Scientist: The target is a right-handed beta helix domain-containing protein from Microcoleaceae, possibly just one domain of it: MDGEGILMQECCGGTTVKNVMIKNNQGNAYIGLYKVQEINHATIENNQILGSDIFVMADTNNQPYRMNQVKIINNQVSGNILAKASLGGQGNEISGNRGNQGGKLEYSCSIEVNNNSGFNTQPCFPLR

The starting antibody Fv, numbered sequentially along each chain, is: VH: QVQLQQSGPELVRPGVSVKISCKGSGYTFTDYLMHWVKQSHAESLEWIGVIDPDTGDTNYNQKFKDKATMTVDISSSTAYLELARLTSEDSAIYYCARGFYNRDFFDYWGQGTLVTVSS VL: DIVMTQTPKFLLVSAGDKVTITCKASQSVSFYLTWYQQKPGQSPKLLIYYMFARHTGVPDRFTGSGYGTDFTFTISTVQAEDLAVYFCQQDNSRPLTFGGGTKVEIK

Backbone model:
């Protein structure tokens, strides 16, 4: 099993994810919110992801404001954290997450990033 | 506009060397990595390696370590690929491609340089 | 080295058909999977990165999905200008490796 993790989409990109809470999980499957038309108010908090990733991207298709109020907070992640916001996405945050020196923190420059440790430092992505 | 402009086609005899240039424009040259990719035929792409233009640091595919040498000239925003001791197996199109410091996918490619090694 | 296996090698389709291409990795590449389009006589162009994200200007008929070892690229309603060879590429680890390509021809 390749880590079909916690997914909030099924197919085709026609779905809006709203008011989602993924909290206090422990495991080695990834947490992904992706391939959906929009993500609005989603919190990934206090999870322990051992040997896998957290991955959040709405299908932007060059459309602005497709990812808003997404919080990735206080997780322990041995893999990568990736969050890519649409152009003009607001209120997105990656804060207080802890890695094990093996993963990267990759994010759009519009996302607020504070107090994360144990990840390789990378320049943010300037999205248009 | 980001553009990667490569030098023109090369027709060379076996055993000589060739040096291909790739001039980057429309962006800050030292903010991105430069990769080189070989295309031997329509469905065969091989990664040669990458150079960090800011530091000169390189990372080569082991397959090309004794064949290829990558360099840069920051003042002219130009990357170079030198191919040594050419054989007919080196006949291919060679691309430069722009990558990121944090990922190795390519958002812009040069137009390609055809190298033909005639016997 | 991570081997990327693309199937099918060739597709002959009519305009308006759905195209589906599979890329399988010999070991996990997580979500670090990229799709390129190479039209005849041109260099490759970036279509999709992070297995699903469209590059700027890429129409929404091009989609990608997958994770780990099994990835799928889809053109929902193929158009005449989509005649090209399509490549997957992994950047989970160096050396970077490409799939063998899928040639899409339009009737």
């Amino acid at each position: 099993m390749d880590g079909e993790g916690i997914l909030m989409q099924e197919c085709c990109g026609g779905t809006t994810v709203k008011n989602v809470m993924i909290k206090n999980n422990q495991g080695n499957a990834y947490i992904g919110l992706y391939k959906v038309q929009e993500i609005n108010h989603a919190t990934i908090e206090n999870n322990q992801i051992l040997g896998s990733d957290i991955f959040v991207m709405a299908d932007t298709n060059n459309q602005p404001y497709r990812m808003n109020q997404v919080k990735i907070i206080n997780n322990q992640v041995s893999g990568n954290i990736l969050a890519k916001a649409s152009l003009g996405g607001q209120g997105n945050e990656i804060s207080g997450n802890r890695g094990n020196q093996g993963g990267k923190l990759e994010y759009s420059c519009s996302i607020e990033v504070n107090n994360n440790s144990g990840f390789n430092t990378q320049p943010c992505f300037p999205l248009r | 506009q980001v553009q990667l402009q490569q030098s023109g086609p090369e027709l060379v005899r076996p055993g000589v060397s060739v040096k291909i240039s790739c001039k980057g424009s429309g962006y800050t040259f030292t903010d991105y990595l430069m990769h080189w990719v070989k295309q031997s035929h329509a469905e065969s792409l091989e990664w040669i390696g990458v150079i960090d233009p800011d530091t000169g640091d390189t990372n080569y595919n082991q397959k090309f370590k004794d064949k290829a040498t990558m360099t840069v000239d920051i003042s002219s925003s130009t990357a170079y690929l030198e191919l040594a001791r050419l054989t007919s197996e080196d006949s291919a199109i060679y691309y430069c491609a722009r990558g990121f410091y944090n990922r190795d996918f390519f958002d812009y490619w040069g137009q390609g340089t055809l190298v033909t090694v005639s016997s | 080295d991570i081997v990327m296996t693309q199937t099918p090698k060739f597709l002959l389709v009519s305009a308006g058909d759905k195209v589906t291409i599979t890329c399988k990795a010999s070991q996990s590449v997580s979500f670090y999977l990229t799709w390129y389009q190479q039209k005849p006589g041109q260099s490759p162009k970036l279509l999709i990165y992070y297995m699903f994200a469209r590059h700027t200007g890429v129409p929404d008929r091009f989609t990608g999905s997958g994770y780990g070892t099994d990835f799928t690229f889809t053109i929902s309603t193929v158009q005449a200008e989509d005649l090209a060879v399509y490549f997957c590429q992994q950047d989970n680890s160096r050396p970077l490796t490409f799939g063998g390509g899928t040639k899409v021809e339009i009737k």

Colleague: Every structure and outcome here is a computed prediction, with no lab measurement behind it.

Scientist: The first trial is VL F31->W, in CDR-L1. What happens?

Colleague: F31 packs against the target's D53, F55 and L82, all on strands. With tryptophan, predicted affinity is lower. The variant has no reliable pose, so its contacts are unknown, but the larger ring may not fit that patch.

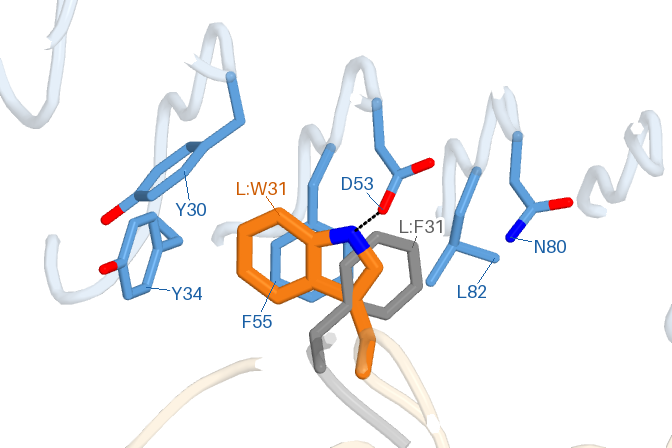
VL F31->W near target D53, F55 and L82, with the old side chain gray, the new one orange and target residues blue. These views use one predicted model apiece and draw its polar contacts as dashes; the discussion ignores those that don't recur across predictions.

Scientist: What about VL F31->R, facing the same residues?

Colleague: Predicted affinity is much lower, again without a dependable pose. Arginine could in principle pair with the target's D53, but F55 and L82 probably need a nonpolar partner.

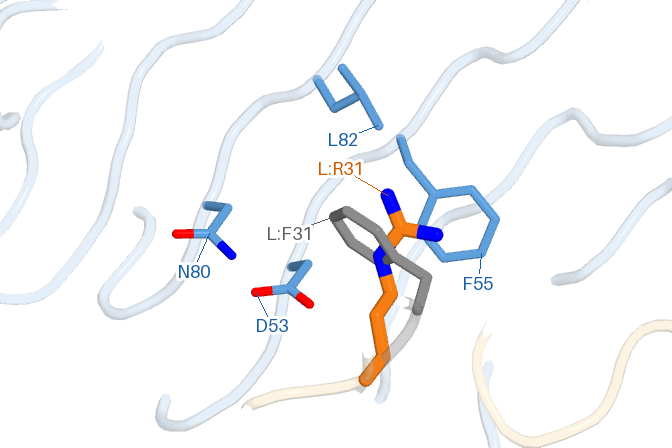
VL F31->R beside target D53, F55, N80 and L82.

Scientist: And VL F31->W + VL F52->Y?

Colleague: F52, in CDR-L2, lies across the target's Y34, K35, F55, M57, A58 and D59, while F31 covers the neighboring patch. The pair has lower predicted affinity and an uncertain pose. F31->W does that alone, so this says little about the tyrosine.

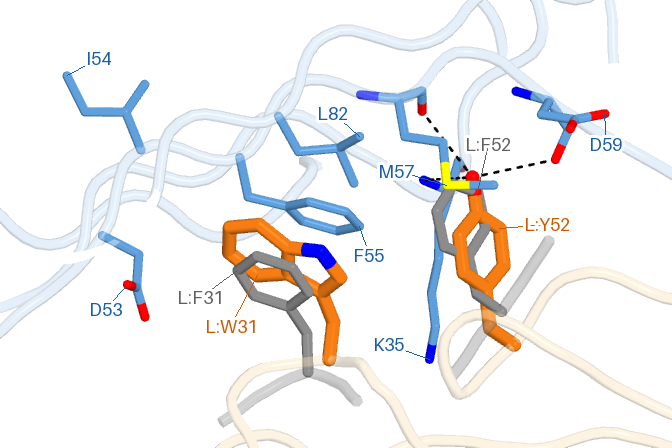
VL F31->W + VL F52->Y among target K35, D53, F55, M57, D59 and L82.

Scientist: How does VL Y32->H + VL F52->L fare?

Colleague: Y32, in CDR-L1, rests on the target's N80, and F52 has the broad contact I just described. Predicted affinity drops sharply, and no trustworthy pose emerges. Both side chains shrink, which may cost packing, but the two effects can't be separated.

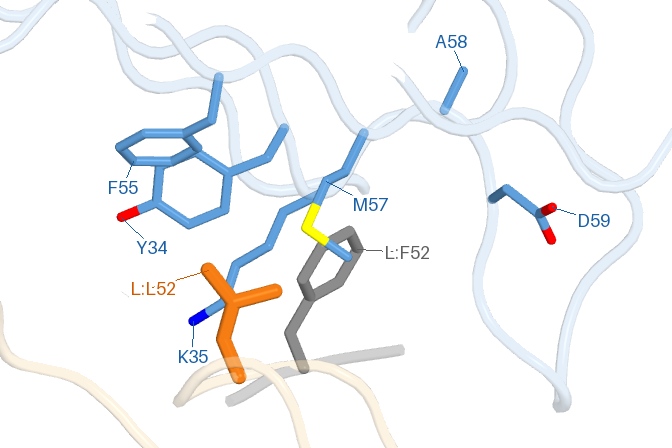
VL F52->L with target Y34, K35, F55, M57, A58 and D59.

Scientist: Next is VH F106->L + VL F52->W.

Colleague: VH F106, in CDR-H3, has no lasting contact with the target, whereas VL F52 spans the patch around Y34 and M57. Predicted affinity is higher, and this becomes the parent. L106 also stays off the target. W52 packs against Y34, K35, F55 and M57, and VL Y49 gains a hydrogen bond to the target's T60. A broader ring plausibly suits this surface, though neither swap is tested alone.

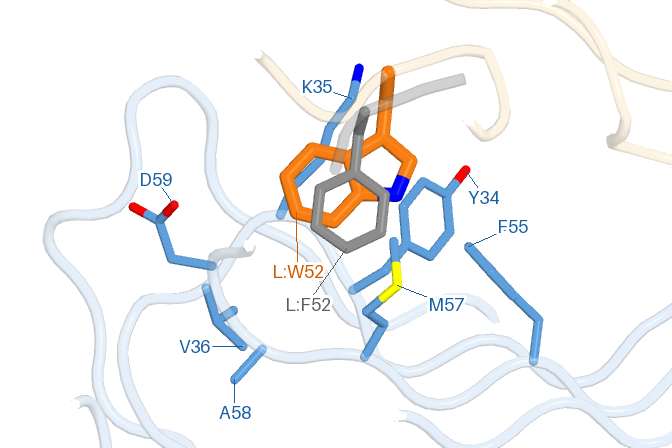
VL F52->W against target Y34, K35, F55 and M57.

Scientist: On that parent, what does VL Y50->N do?

Colleague: Y50, in CDR-L2, sits against the target's M57 and L82. Asparagine gives far lower predicted affinity and no settled pose. A short polar side chain probably can't cover those hydrophobic residues as the ring does.

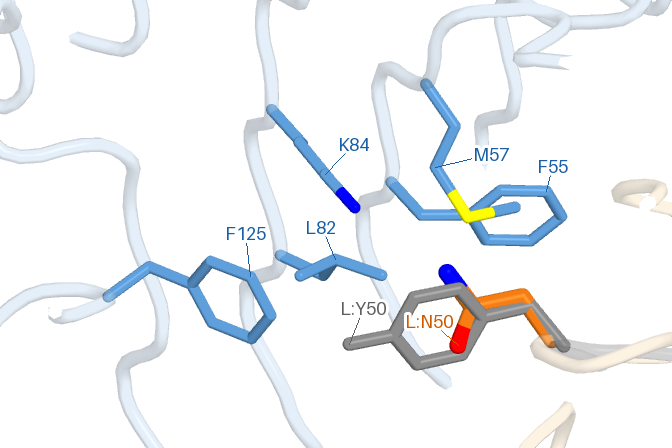
VL Y50->N near target M57, L82, K84 and F125.

Scientist: Then VH Y32->V + VL W52->P?

Colleague: VH Y32, in CDR-H1, makes no consistent target contact, and VL W52 lies on Y34, K35, F55 and M57. The result is much lower predicted affinity, with the pose unresolved. I suspect the proline, which removes the ring and constrains the backbone, but the valine could contribute.

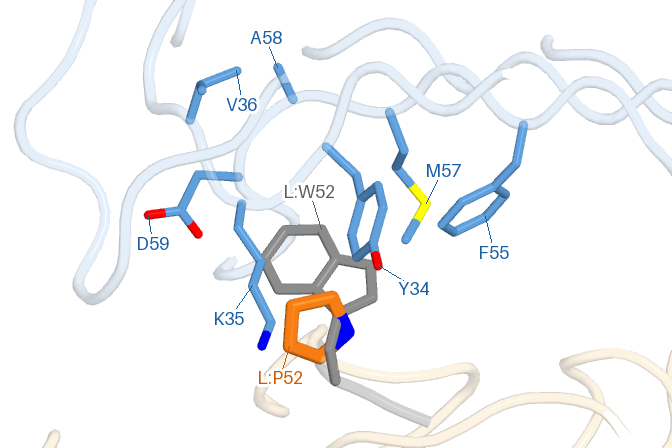
VL W52->P, laid onto the parent's pose, with target Y34, K35, F55 and M57.

Scientist: What comes of VL R54->Y?

Colleague: This CDR-L2 arginine forms a salt bridge with the target's D59 in the starting design, but in the parent it only grazes T60 and N61. Predicted affinity falls a long way, and there is no reliable pose. Such light contacts don't explain it. The charge, or a role in shaping the loop, may matter.

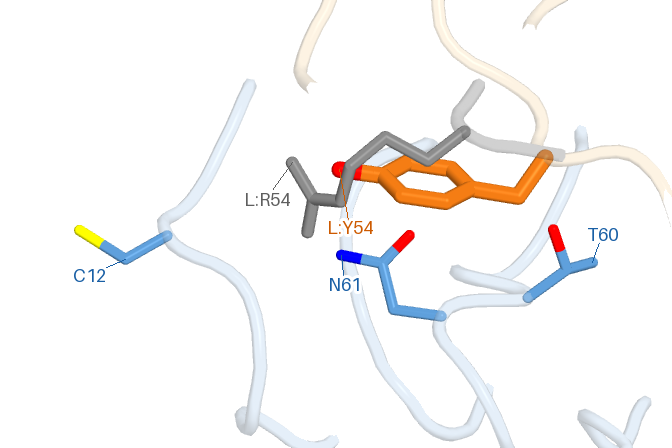
VL R54->Y beside target T60 and N61.

Scientist: And the framework swap VL Y49->N?

Colleague: Y49 touches the target's T60 and hydrogen bonds to it. Predicted affinity is about the same, so the parent stays. N49 makes no steady contact, and a backbone hydrogen bond from VL G64 to the target's K35 also disappears. Those interactions seem dispensable.

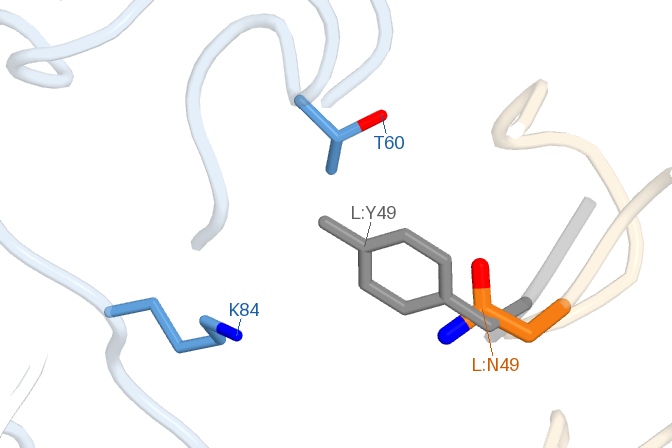
VL Y49->N with target T60 and K84.

Scientist: How about VL A53->L, in CDR-L2?

Colleague: The alanine rests against the target's T60. Leucine brings higher predicted affinity and is carried forward. It reaches M57 and K84, while VL F31 picks up N80, VL W52 picks up D59 and VL S65 meets K35. Hydrogen bonds from VL Y49 to T60, and from the backbones of VL G64 and N92 to K35 and K104, are lost. The added nonpolar packing probably outweighs them.

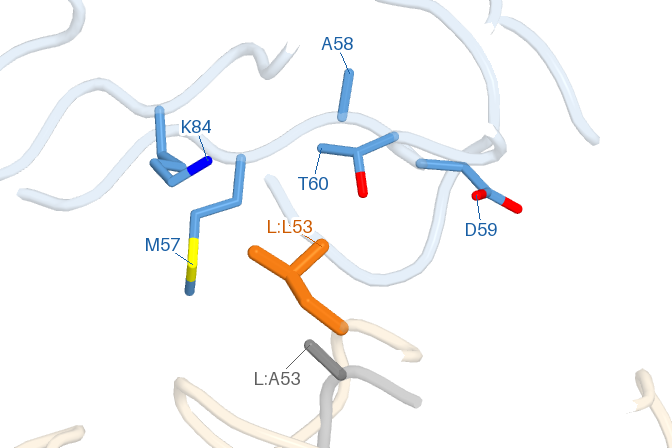
VL A53->L among target M57, D59, T60 and K84.

Scientist: What does VL Y32->K do to the new parent?

Colleague: Here Y32 packs against the target's N80 and E106 and hydrogen bonds to E106. With lysine, predicted affinity is lower. K32 ends up near the target's K104 instead of pairing with E106. VH R103 moves away from K104, and VL L53 loses M57. The lost ring contacts and the new like-charge pairing are the likely costs.

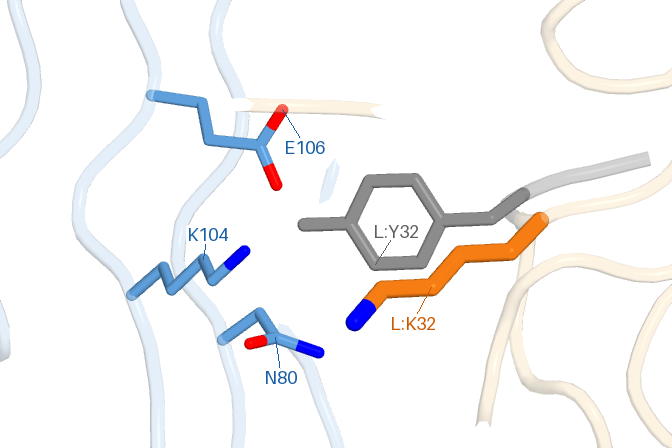
VL Y32->K near target N80, K104 and E106.

Scientist: And VL F31->P?

Colleague: F31 now covers the target's D53, F55, N80 and L82. Proline leaves predicted affinity far lower, with no credible pose. It probably can't fill that space and may distort CDR-L1. Given tryptophan and arginine too, the site seems to select for both size and nonpolar character.

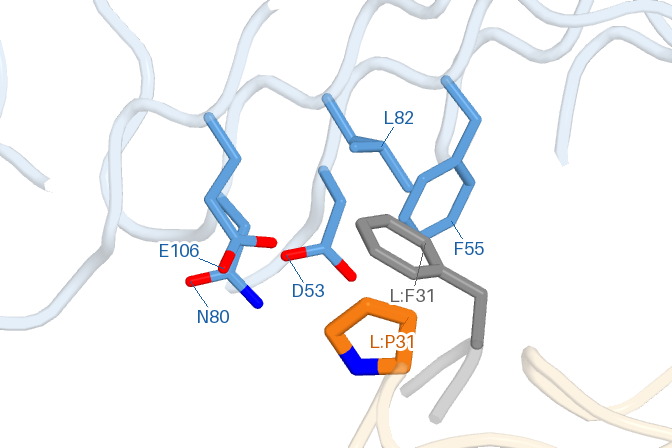
VL F31->P with target D53, F55, N80 and L82.

Scientist: Over in CDR-H3, what about VH F100->L?

Colleague: F100 leans on F125, in a loop near the target's C-terminus. Predicted affinity is essentially unchanged, and the parent is kept. Leucine has no stable target contact, which suggests this ring-to-ring contact adds little.

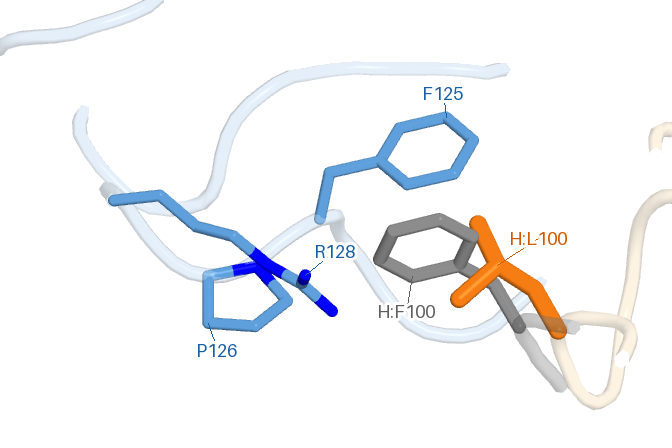
VH F100->L near target F125, P126 and R128.

Scientist: In the same CDR, how does VH N102->K turn out?

Colleague: N102 contacts the target's Q122 and F125. Predicted affinity is higher, making this the parent. K102 packs against P123, VH Y101 gains P126, and VH R103 hydrogen bonds to the P123 backbone and no longer sits near K104. VL Y49 gains a hydrogen bond to K84, while VL S65 loses K35. The lysine forms no salt bridge, so the benefit may come from CDR-H3 seating better against the target's loop.

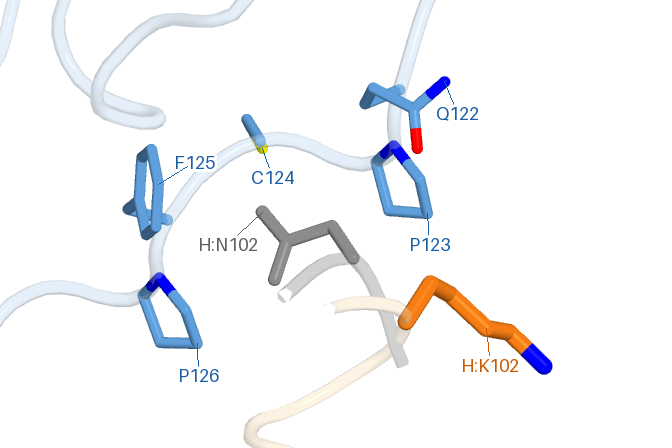
VH N102->K beside target Q122, P123 and F125.

Scientist: And next door, VH Y101->E?

Colleague: Y101 lies against the target's P123 and P126. Predicted affinity holds about level, so the swap isn't kept. E101 packs on F125 and P126, and VH R103 adds contact with Q122. The position apparently doesn't need a ring.

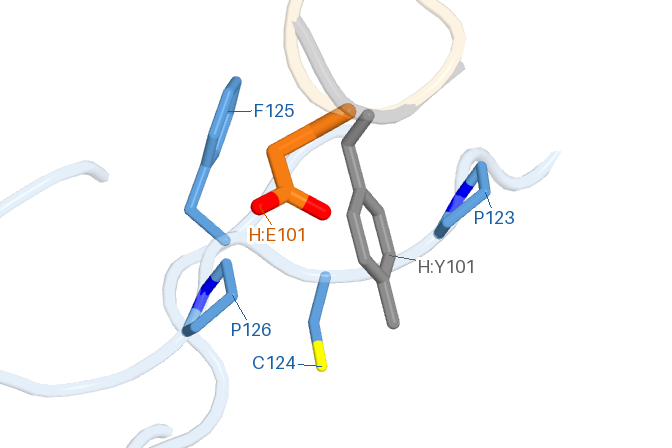
VH Y101->E with target P123, F125 and P126.

Scientist: What about VL T56->S?

Colleague: T56, in CDR-L2, just brushes the target's R128. There is no real change in predicted affinity, and the parent stands. Serine makes a similarly faint contact with the target's N62, as fits a position on the rim.

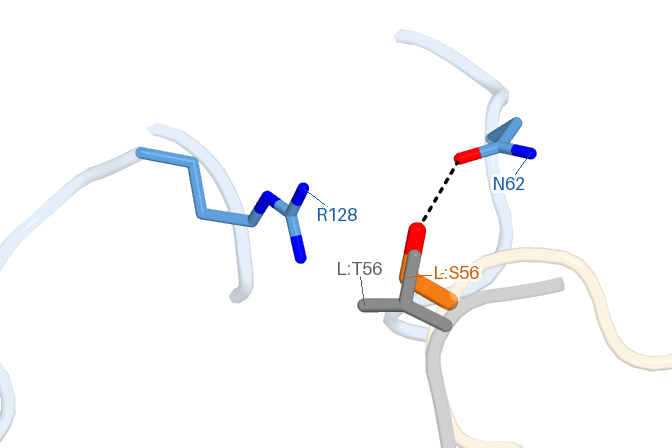
VL T56->S near target N62 and R128.

Scientist: Which design is best overall?

Colleague: The one carrying VL F52->W + VL A53->L + VH N102->K + VH F106->L. Its predicted affinity is much higher than the starting design's, and its interface is modelled with confidence. The sequence is: VH: QVQLQQSGPELVRPGVSVKISCKGSGYTFTDYLMHWVKQSHAESLEWIGVIDPDTGDTNYNQKFKDKATMTVDISSSTAYLELARLTSEDSAIYYCARGFYKRDFLDYWGQGTLVTVSS VL: DIVMTQTPKFLLVSAGDKVTITCKASQSVSFYLTWYQQKPGQSPKLLIYYMWLRHTGVPDRFTGSGYGTDFTFTISTVQAEDLAVYFCQQDNSRPLTFGGGTKVEIK

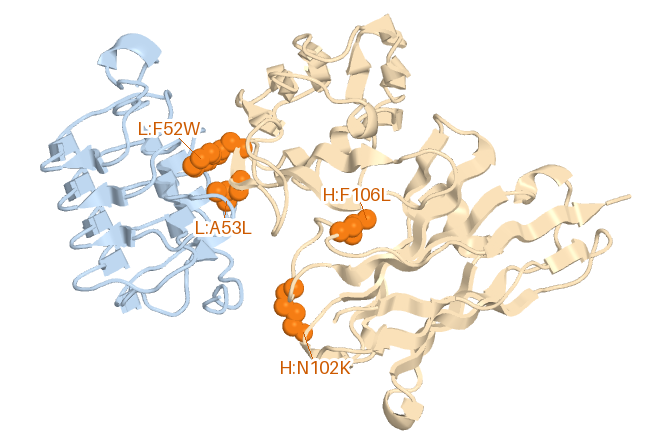
The final complex, with the target pale blue, the binder pale orange and side chains that differ from the start as orange spheres.

Scientist: So what does this target want from a binder?

Colleague: The predictions favor aromatic and aliphatic side chains, mostly from VL, over the target's F55, M57 and L82. That means phenylalanine at VL 31, tyrosine at VL 50 and leucine at VL 53, with a large ring at VL 52 reaching Y34 and K35. Tryptophan is the best-supported choice there, though it arrives with a second swap.

Around that patch, they favor VL Y32 hydrogen bonding to the target's E106, and keeping VL R54 despite its modest contacts. In VH, lysine at 102 is preferred against P123. The final model also has VH R103 in a salt bridge with E106, and VL S30 and Y67 hydrogen bonding to D53, but no trial changes those residues.

The swaps tried at VH 100, VH 101, VL 49 and VL 56 make little difference. The predictions argue against tryptophan, arginine or proline at VL 31, a short polar residue at VL 50, tyrosine at VL 54, and a positive charge at VL 32 beside the target's K104. Shrinking VL 52 also looks risky, although that evidence comes only from paired swaps.